# Side-chain swaps in a nanobody against a Nostocales peptidoglycan binding-like protein

The target was a peptidoglycan binding-like domain-containing protein from Nostocales, possibly just one domain of it, and the binder was a 123-residue nanobody.

Target sequence: MSANVQTSQSLPTLQSGNTGEAVRYLQRILNCLSYGPVATDANFGPQTETAVKNFQSNYPPLAVDGVVGSQTWWQIVRVFADSSFCNNSAK

Starting design: QVKLEESGGGSVQAGGSLRLSCAASGHIDGFSFMGWFRQVPGKEREGVARINTVFGGTWYADSVRDRFTISQDNAKNTVYLQMNSLKLEDTAIYYCTLEMYDPRGGRRTGEVWGQGTQVTVSS

The two are predicted to dock like this:
Amino acid sequence: MSANVQTSQSLPTLQSGNTGEAVRYLQRILNCLSYGPVATDANFGPQTETAVKNFQSNYPPLAVDGVVGSQTWWQIVRVFADSSFCNNSAK
Amino acid sequence: QVKLEESGGGSVQAGGSLRLSCAASGHIDGFSFMGWFRQVPGKEREGVARINTVFGGTWYADSVRDRFTISQDNAKNTVYLQMNSLKLEDTAIYYCTLEMYDPRGGRRTGEVWGQGTQVTVSS
């Protein structure tokens, strides 16, 4: 899959009340990283918010605000790429 | 240096139960995740179950969900895998793992593997 035209850093900011496939992607990653279980229903609800805050609290200096902005996304994607359980064909 | 001590494997008939234990010893900086992989001869290792030792979040492979339960006793730095309703396809070597993370940088600082425990399920 080529990324030569656009950067992979354009993921949307997600927070409570948001819906869509980016939310489902986040939910799958949080579950795989053992911050779940949360429903993978593409609805950013209280369970998803709690999982995000728990993730953020383990990775200072992230703000523990339940909002998945660019800094939180970057950390989530990096931890996901390094996880033996989430990516067994890892680097 | 962190070490893992595994126990609880063995042979059981299909439909039976086993409980695996994995005790961590040594100094752990930061936070960790503990869990099990398994390997069937001739196949790649697959993740089985994992627990976030800080917040208690869990993960299970689809093939074992609802049959296996991972839990922890933080006072003993020990995790347990309760394996119920065992099937022939659960036969494998089960490896306890511990992943360590530096809280300041979010990077994995180490990964420790147990020596492996044979689980054999027979009809």

Numbering runs sequentially along each chain and follows no antibody scheme. All structures and verdicts on binding came from computation, and none was measured.

In the starting model, CDR1's Phe31 rested on target Asn58 and Tyr59, and Phe33 on target Ser34 and Tyr35. In CDR2, Arg50 and Asn52 hydrogen-bonded to the target's Cys32–Ser34 stretch, where a helix runs into a loop, while Phe55 lay against target Tyr35, Asn54 and Asn58. The binder's Phe37, Arg50, Trp59 and Glu99 gathered around target Phe85, and CDR3 reached target Arg78 and Ser84. Each variant was built on the best design so far and compared with it.

## Arg50→Phe

Where Arg50→Phe was made, predicted affinity slipped. In CDR2, the arginine had hydrogen-bonded to target Ser34 and the backbone of Cys32 and Leu33, while leaning on Phe85. A phenyl ring cannot supply such bonds, which may be why the variant found no reliable pose. Arg50 stayed.

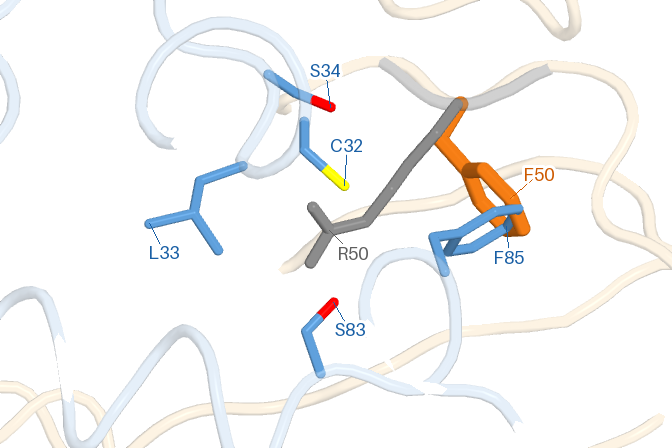
Arg50→Phe near target Cys32, Leu33, Ser34 and Phe85, with the variant laid onto the earlier pose (old side chain gray, new one orange, target residues blue). In every panel, a dashed line is a polar contact in that particular model; the discussion ignores those that don't recur across predictions.

## Thr58→Pro

In the Thr58→Pro variant, modelled recognition of the target was poorer than in the best design so far. This CDR2 threonine had only grazed target Asn31, Ser34, Gly36 and Pro37, yet its replacement left the pose uncertain. Proline restricts the backbone and lacks an amide hydrogen, so the main chain may have mattered here. The swap was dropped.

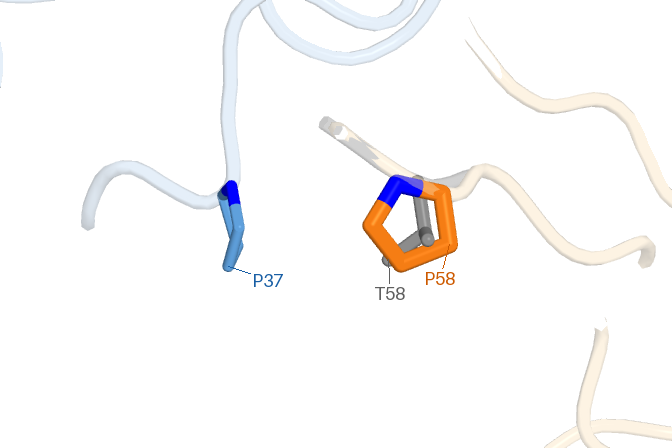
Thr58→Pro beside target Pro37.

## Trp59→Val

Predicted affinity after Trp59→Val stood above that of the best design so far. The CDR2 tryptophan had packed against target Cys32 and Phe85. Valine kept Phe85 and met Asn31 instead of Cys32, while binder Phe55 lost its contact with target Asn58. A smaller side chain perhaps fitted more easily against this helix end. Val59 was carried forward.

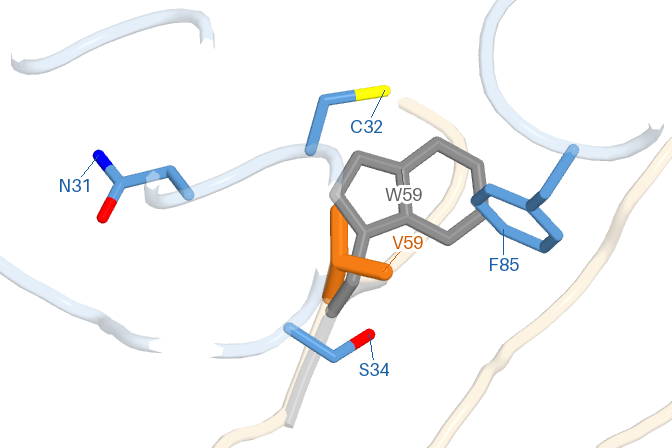
Trp59→Val among target Asn31, Cys32, Ser34 and Phe85.

## Gly57→Thr and Arg104→Ile

For this binder, Gly57→Thr with Arg104→Ile greatly hindered predicted binding. Gly57 in CDR2 had brushed target Ser34 and Gly36, and Arg104 in CDR3 had brushed target Pro60. No dependable pose emerged. A branched side chain might crowd the target loop, but the two effects could not be separated, and neither swap was kept.

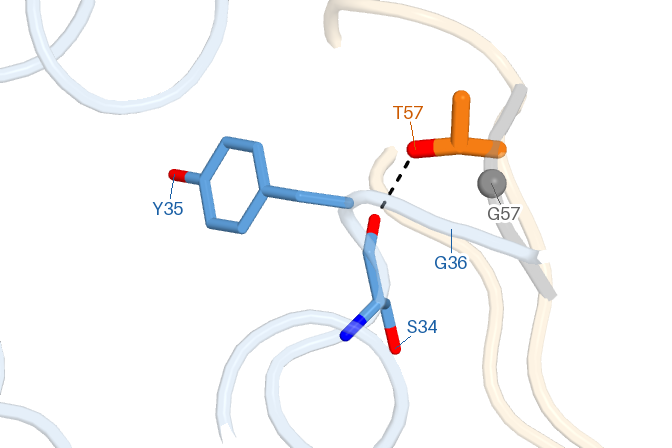
Gly57→Thr next to target Ser34, Tyr35 and Gly36.

## Phe31→Ile and Val59→Trp

With Phe31→Ile and Val59→Trp, computed affinity fell sharply. The binder could no longer be placed with confidence, and both swaps were discarded. Restoring tryptophan made this simply the starting design with Ile31. Since that design had docked, the comparison suggested a role for Phe31's flat ring against target Asn58 and Tyr59.

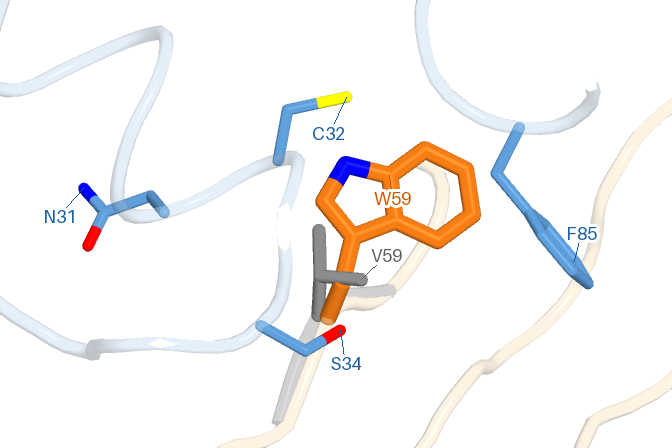
Val59→Trp among target Asn31, Cys32, Ser34 and Phe85.

## Phe55→Leu and Gly106→Tyr

In the variant combining Phe55→Leu and Gly106→Tyr, predicted recognition was far poorer. Phe55 had rested on target Tyr35 and Asn54, and Gly106 in CDR3 had skimmed target Tyr59, Gln75 and Val79. One swap removed a ring and the other added one. With no trustworthy pose, neither could be singled out, and both were dropped.

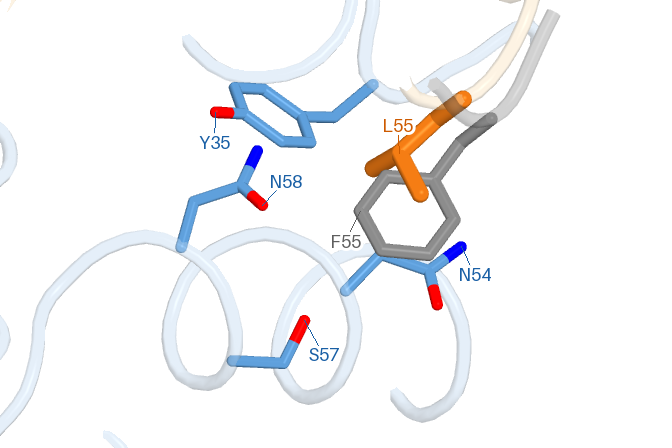
Phe55→Leu near target Tyr35, Asn54, Ser57 and Asn58.

## Tyr101→Lys

Modelled affinity after Tyr101→Lys stood below that of the best design so far. The CDR3 tyrosine had made only glancing contact with target Tyr59. Lysine packed there and hydrogen-bonded to the side chain and backbone of target Asn58, which binder Phe55 also touched again. However, binder Phe31 lost target Tyr59, and Arg50 lost its bond to target Ser34. Those losses may have outweighed the gains, and Tyr101 stayed.

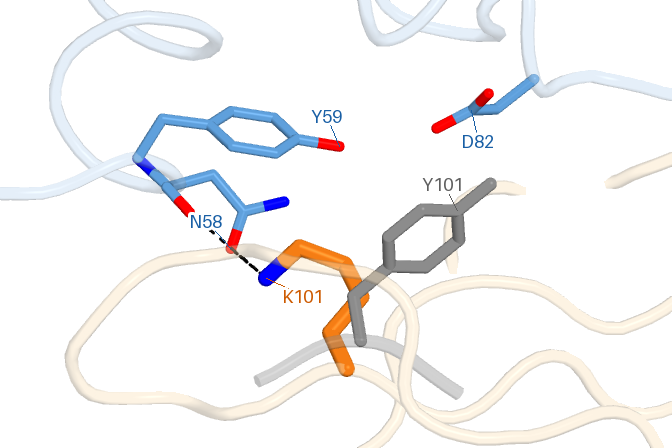
Tyr101→Lys near target Asn58, Tyr59 and Asp82.

## Tyr101→Ser

For this binder, Tyr101→Ser was predicted to hinder binding severely. The variant had no settled pose and was set aside. Tyrosine's faint contact with target Tyr59 did not explain so large a loss. Since lysine had also fared worse, the ring may have helped shape the binder's own loops.

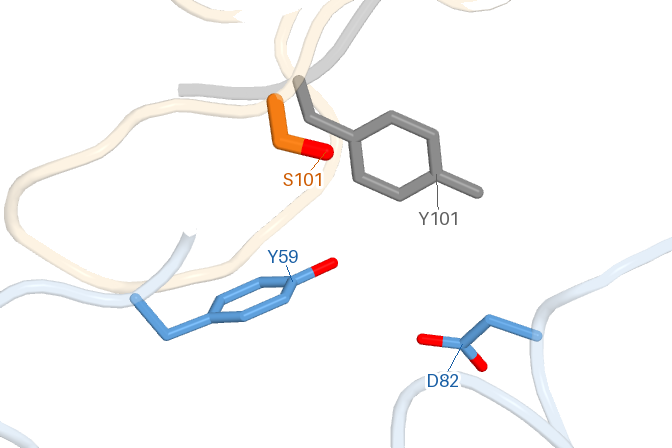
Tyr101→Ser near target Tyr59 and Asp82.

## Arg50→His

Where Arg50→His was made, expected affinity dropped steeply. The pose became unreliable, and arginine was retained. Histidine can form hydrogen bonds, but it is shorter and mostly uncharged. Like phenylalanine, it probably could not reach the target's Leu33 backbone and Ser34 while also lying against Phe85.

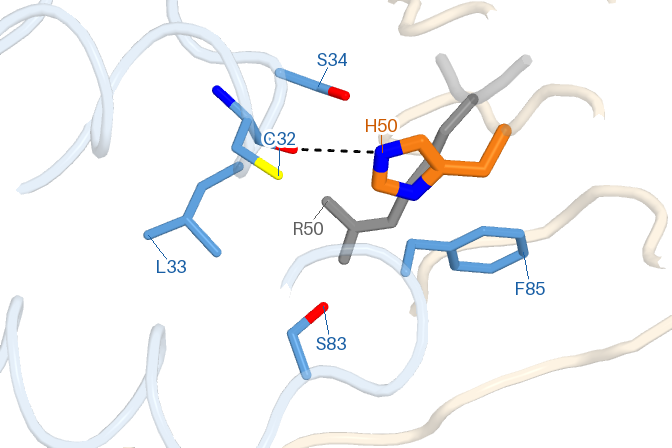
Arg50→His near target Cys32, Leu33, Ser34 and Phe85.

## Phe33→Trp and Gly57→Glu

In the Phe33→Trp and Gly57→Glu variant, computed recognition was much poorer. Phe33 had packed on target Ser34 and Tyr35, and Gly57 had lain beside the same loop. Both swaps added bulk there, and glutamate added charge. Either could have caused the failure to dock convincingly, and neither was kept.

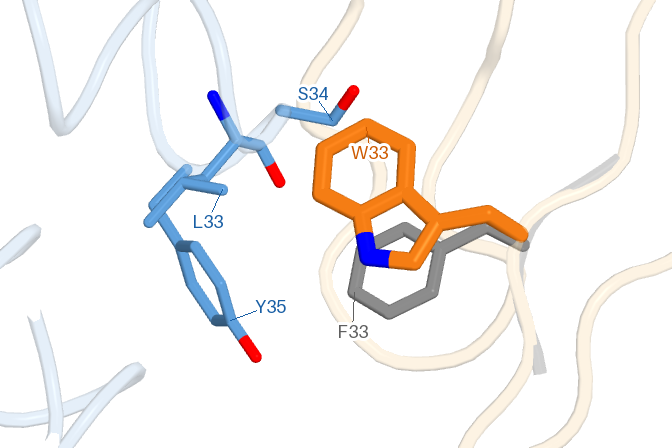
Phe33→Trp near target Leu33, Ser34 and Tyr35, with the variant laid onto the earlier pose.

## Arg50→Trp and Gly57→Tyr

Predicted affinity after Arg50→Trp and Gly57→Tyr stood far below that of the best design so far. No credible pose was found, and the pair was dropped. It replaced arginine's hydrogen-bonding tip and put a second large ring near target Ser34. The result fitted the earlier losses at binder position 50, without revealing each swap's share.

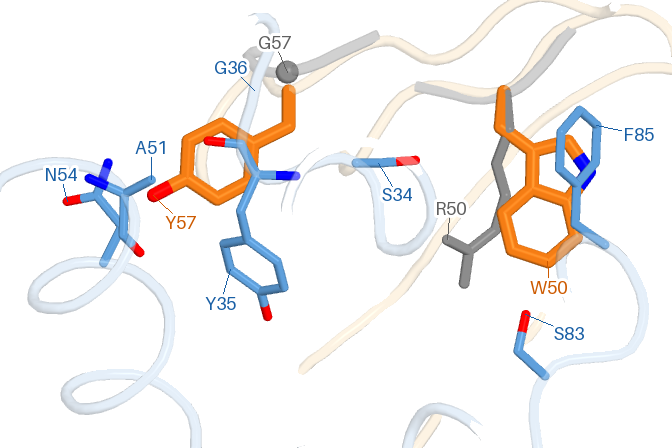
Arg50→Trp and Gly57→Tyr near target Ser34, Tyr35, Gly36 and Phe85, with the variant laid onto the earlier pose.

## Ile51→Val

For this binder, Ile51→Val was roughly neutral for predicted binding. Both residues at this CDR2 position only grazed target Ser34, so trimming one carbon probably mattered little. Binder Val59 lost its contact with target Asn31 at no clear cost. With nothing gained, Ile51 stayed.

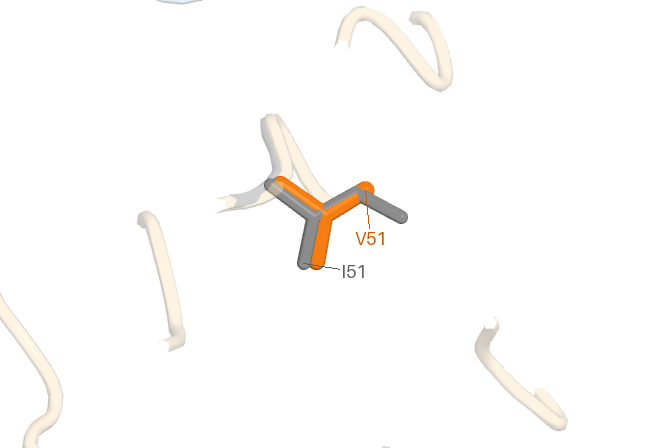
Ile51→Val, with no target residue close enough to be drawn.

## Phe55→Gln

Where Phe55→Gln was made, predicted affinity climbed steeply. Phenylalanine had packed against target Tyr35 and Asn54. Glutamine gave up Tyr35 but still lay against Asn54, and it hydrogen-bonded to that residue's backbone and to target Ser57 and Asn58. An amide both donates and accepts hydrogen bonds, which likely suited this polar helix face better than a hydrophobic ring did. Gln55 joined Val59 in the best design so far.

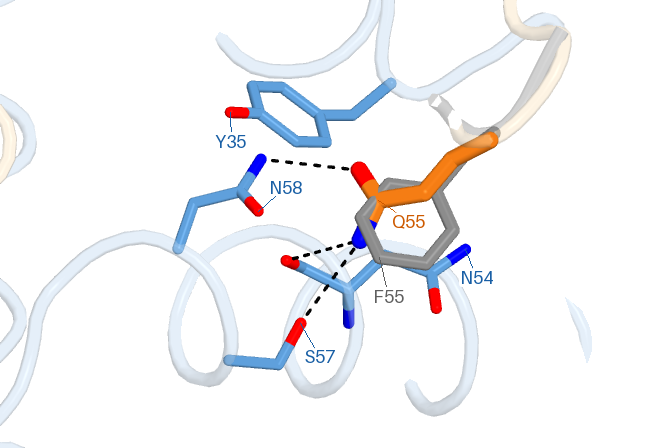
Phe55→Gln near target Tyr35, Asn54, Ser57 and Asn58.

## Gly106→Tyr

In the Gly106→Tyr variant, modelled recognition was far poorer than in the best design so far. Glycine had lightly touched target Asn58 and Tyr59, whereas tyrosine packed on target Trp74 and Gln75. The new packing did not explain the loss, though CDR3 may have needed glycine's small size or flexibility. Gly106 stayed, and the result suggested that this swap could have accounted for the earlier loss alongside Phe55→Leu.

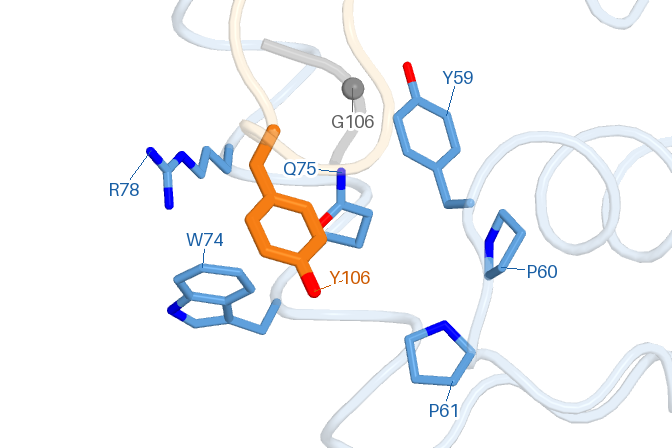
Gly106→Tyr near target Tyr59, Pro60, Trp74 and Gln75, with the old binder laid onto the new pose.

## Gly57→Asn

Computed affinity after Gly57→Asn stood far below that of the best design so far. Asparagine packed on target Tyr35 and bonded to the Gly36 backbone, and binder Glu111 gained a bond to target Ser84. But binder Thr58 lost its backbone bond with target Gly36, Gln55 its bond to target Asn58, and Asn52 its packing on target Ser34. Binder Arg107 also came near the like-charged target Arg78. Making room for a side chain seemed to have unseated CDR2, and glycine was kept.

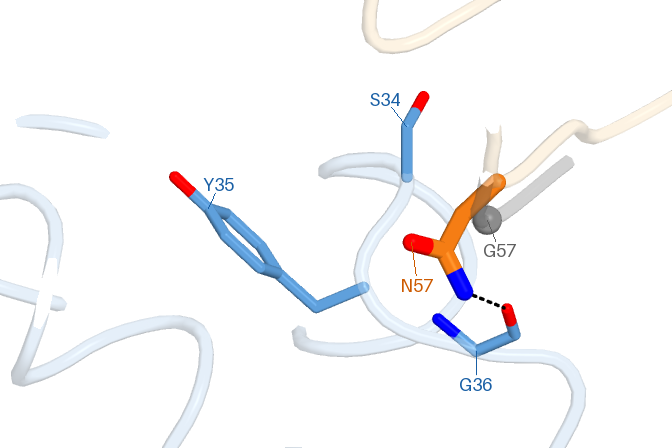
Gly57→Asn against target Ser34, Tyr35 and Gly36.

## Val59→Ser and Arg107→Val

For this binder, Val59→Ser with Arg107→Val helped predicted binding. Val59 had packed on target Asn31, Cys32 and Phe85. Serine still touched the latter two, and added hydrogen bonds to the backbone of Asn31, Cys32 and Ser34 and to the Ser34 side chain. A small hydroxyl suits the exposed backbone at a helix end. Neither residue at CDR3 position 107 held a steady target contact. This variant alone could not divide the credit, and both swaps were carried forward.

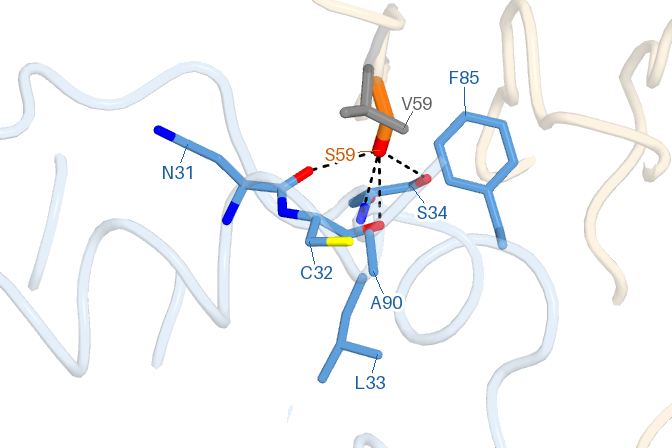
Val59→Ser among target Asn31, Cys32, Leu33, Ser34 and Phe85.

## Gly106→Leu

Where Gly106→Leu was made, expected affinity slipped. Glycine had skimmed target Asn58, Tyr59 and Arg78, and leucine merely skimmed Pro60, Gln75 and Arg78. Meanwhile, binder Asn52 lost its bond to the target's Ser34 backbone. As with tyrosine, added bulk may have disturbed the fit, so Gly106 remained.

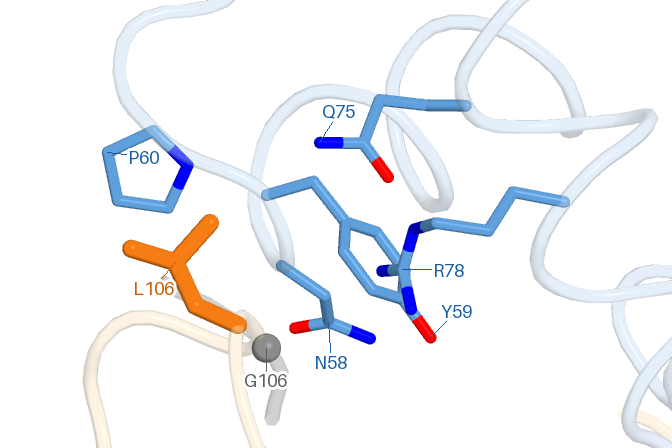
Gly106→Leu near target Tyr59, Pro60, Gln75 and Arg78.

## Phe31→Ile and Gly57→Asn

In the Phe31→Ile and Gly57→Asn variant, predicted recognition was much poorer. Ile31 kept target Asn58 but lost Tyr59. Asn57 pressed on target Tyr35 and Gly36 and bonded to the latter's backbone, and binder Thr58 again lost its own bond there. Ser59 stopped packing on target Cys32, though Arg108 gained a bond to the target's Asp82 backbone. Gly57→Asn had been costly alone, so the share due to Ile31 was unclear. Neither was kept.

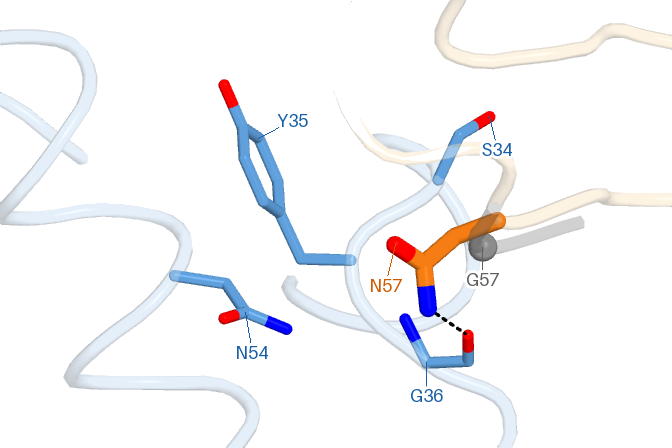
Gly57→Asn near target Ser34, Tyr35, Gly36 and Asn54.

## Ser59→Val

Modelled affinity after Ser59→Val stood below that of the best design so far. Valine packed on target Asn31, Cys32 and Phe85 but made none of serine's hydrogen bonds. Because Val107 remained in place, this reversal isolated the benefit of serine, most likely from its hydroxyl. Ser59 was retained.

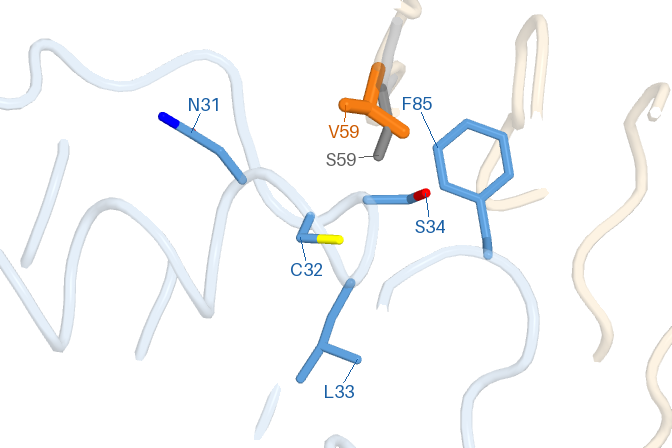
Ser59→Val among target Asn31, Cys32, Leu33, Ser34 and Phe85.

## The final design

The best design overall carried Phe55→Gln, Trp59→Ser and Arg107→Val. Its modelled interface was confident, and it was predicted to bind far better than the start, although Val107 was never shown to contribute.

Final sequence: QVKLEESGGGSVQAGGSLRLSCAASGHIDGFSFMGWFRQVPGKEREGVARINTVQGGTSYADSVRDRFTISQDNAKNTVYLQMNSLKLEDTAIYYCTLEMYDPRGGVRTGEVWGQGTQVTVSS

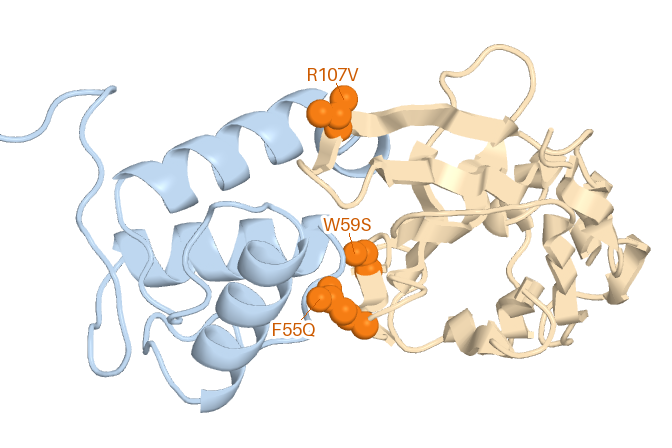
The whole final complex, with the target pale blue, the binder pale orange and the side chains that differ from the start as orange spheres.

## What this target wants from a binder

The predictions favored a polar CDR2 fitted closely to the target's Asn31–Gly36 stretch. They favored a long hydrogen-bond donor, arginine, at binder position 50 and a small hydroxyl, serine, at 59, both bonding around target Ser34 while touching Phe85. Binder Asn52 and the Thr58 backbone added bonds to the same loop. At binder position 55, glutamine's amide suited the helix bearing target Asn54, Ser57 and Asn58.

Aromatic packing framed these bonds, with binder Phe31 on target Asn58 and Tyr59, Phe33 on Ser34 and Tyr35, and Phe37 on Ser84 and Phe85. Of these binder rings, only Phe31 had evidence of its own, as Phe33 was never changed alone and Phe37 was never changed.

The predictions argued against rings at binder positions 50 and 59, proline at 58, lysine or serine in place of Tyr101, and added bulk at Gly57 or Gly106. Residues that hardly touched the target were often still sensitive to change, and new contacts tended not to pay off when they came at the expense of CDR2's existing hydrogen bonds.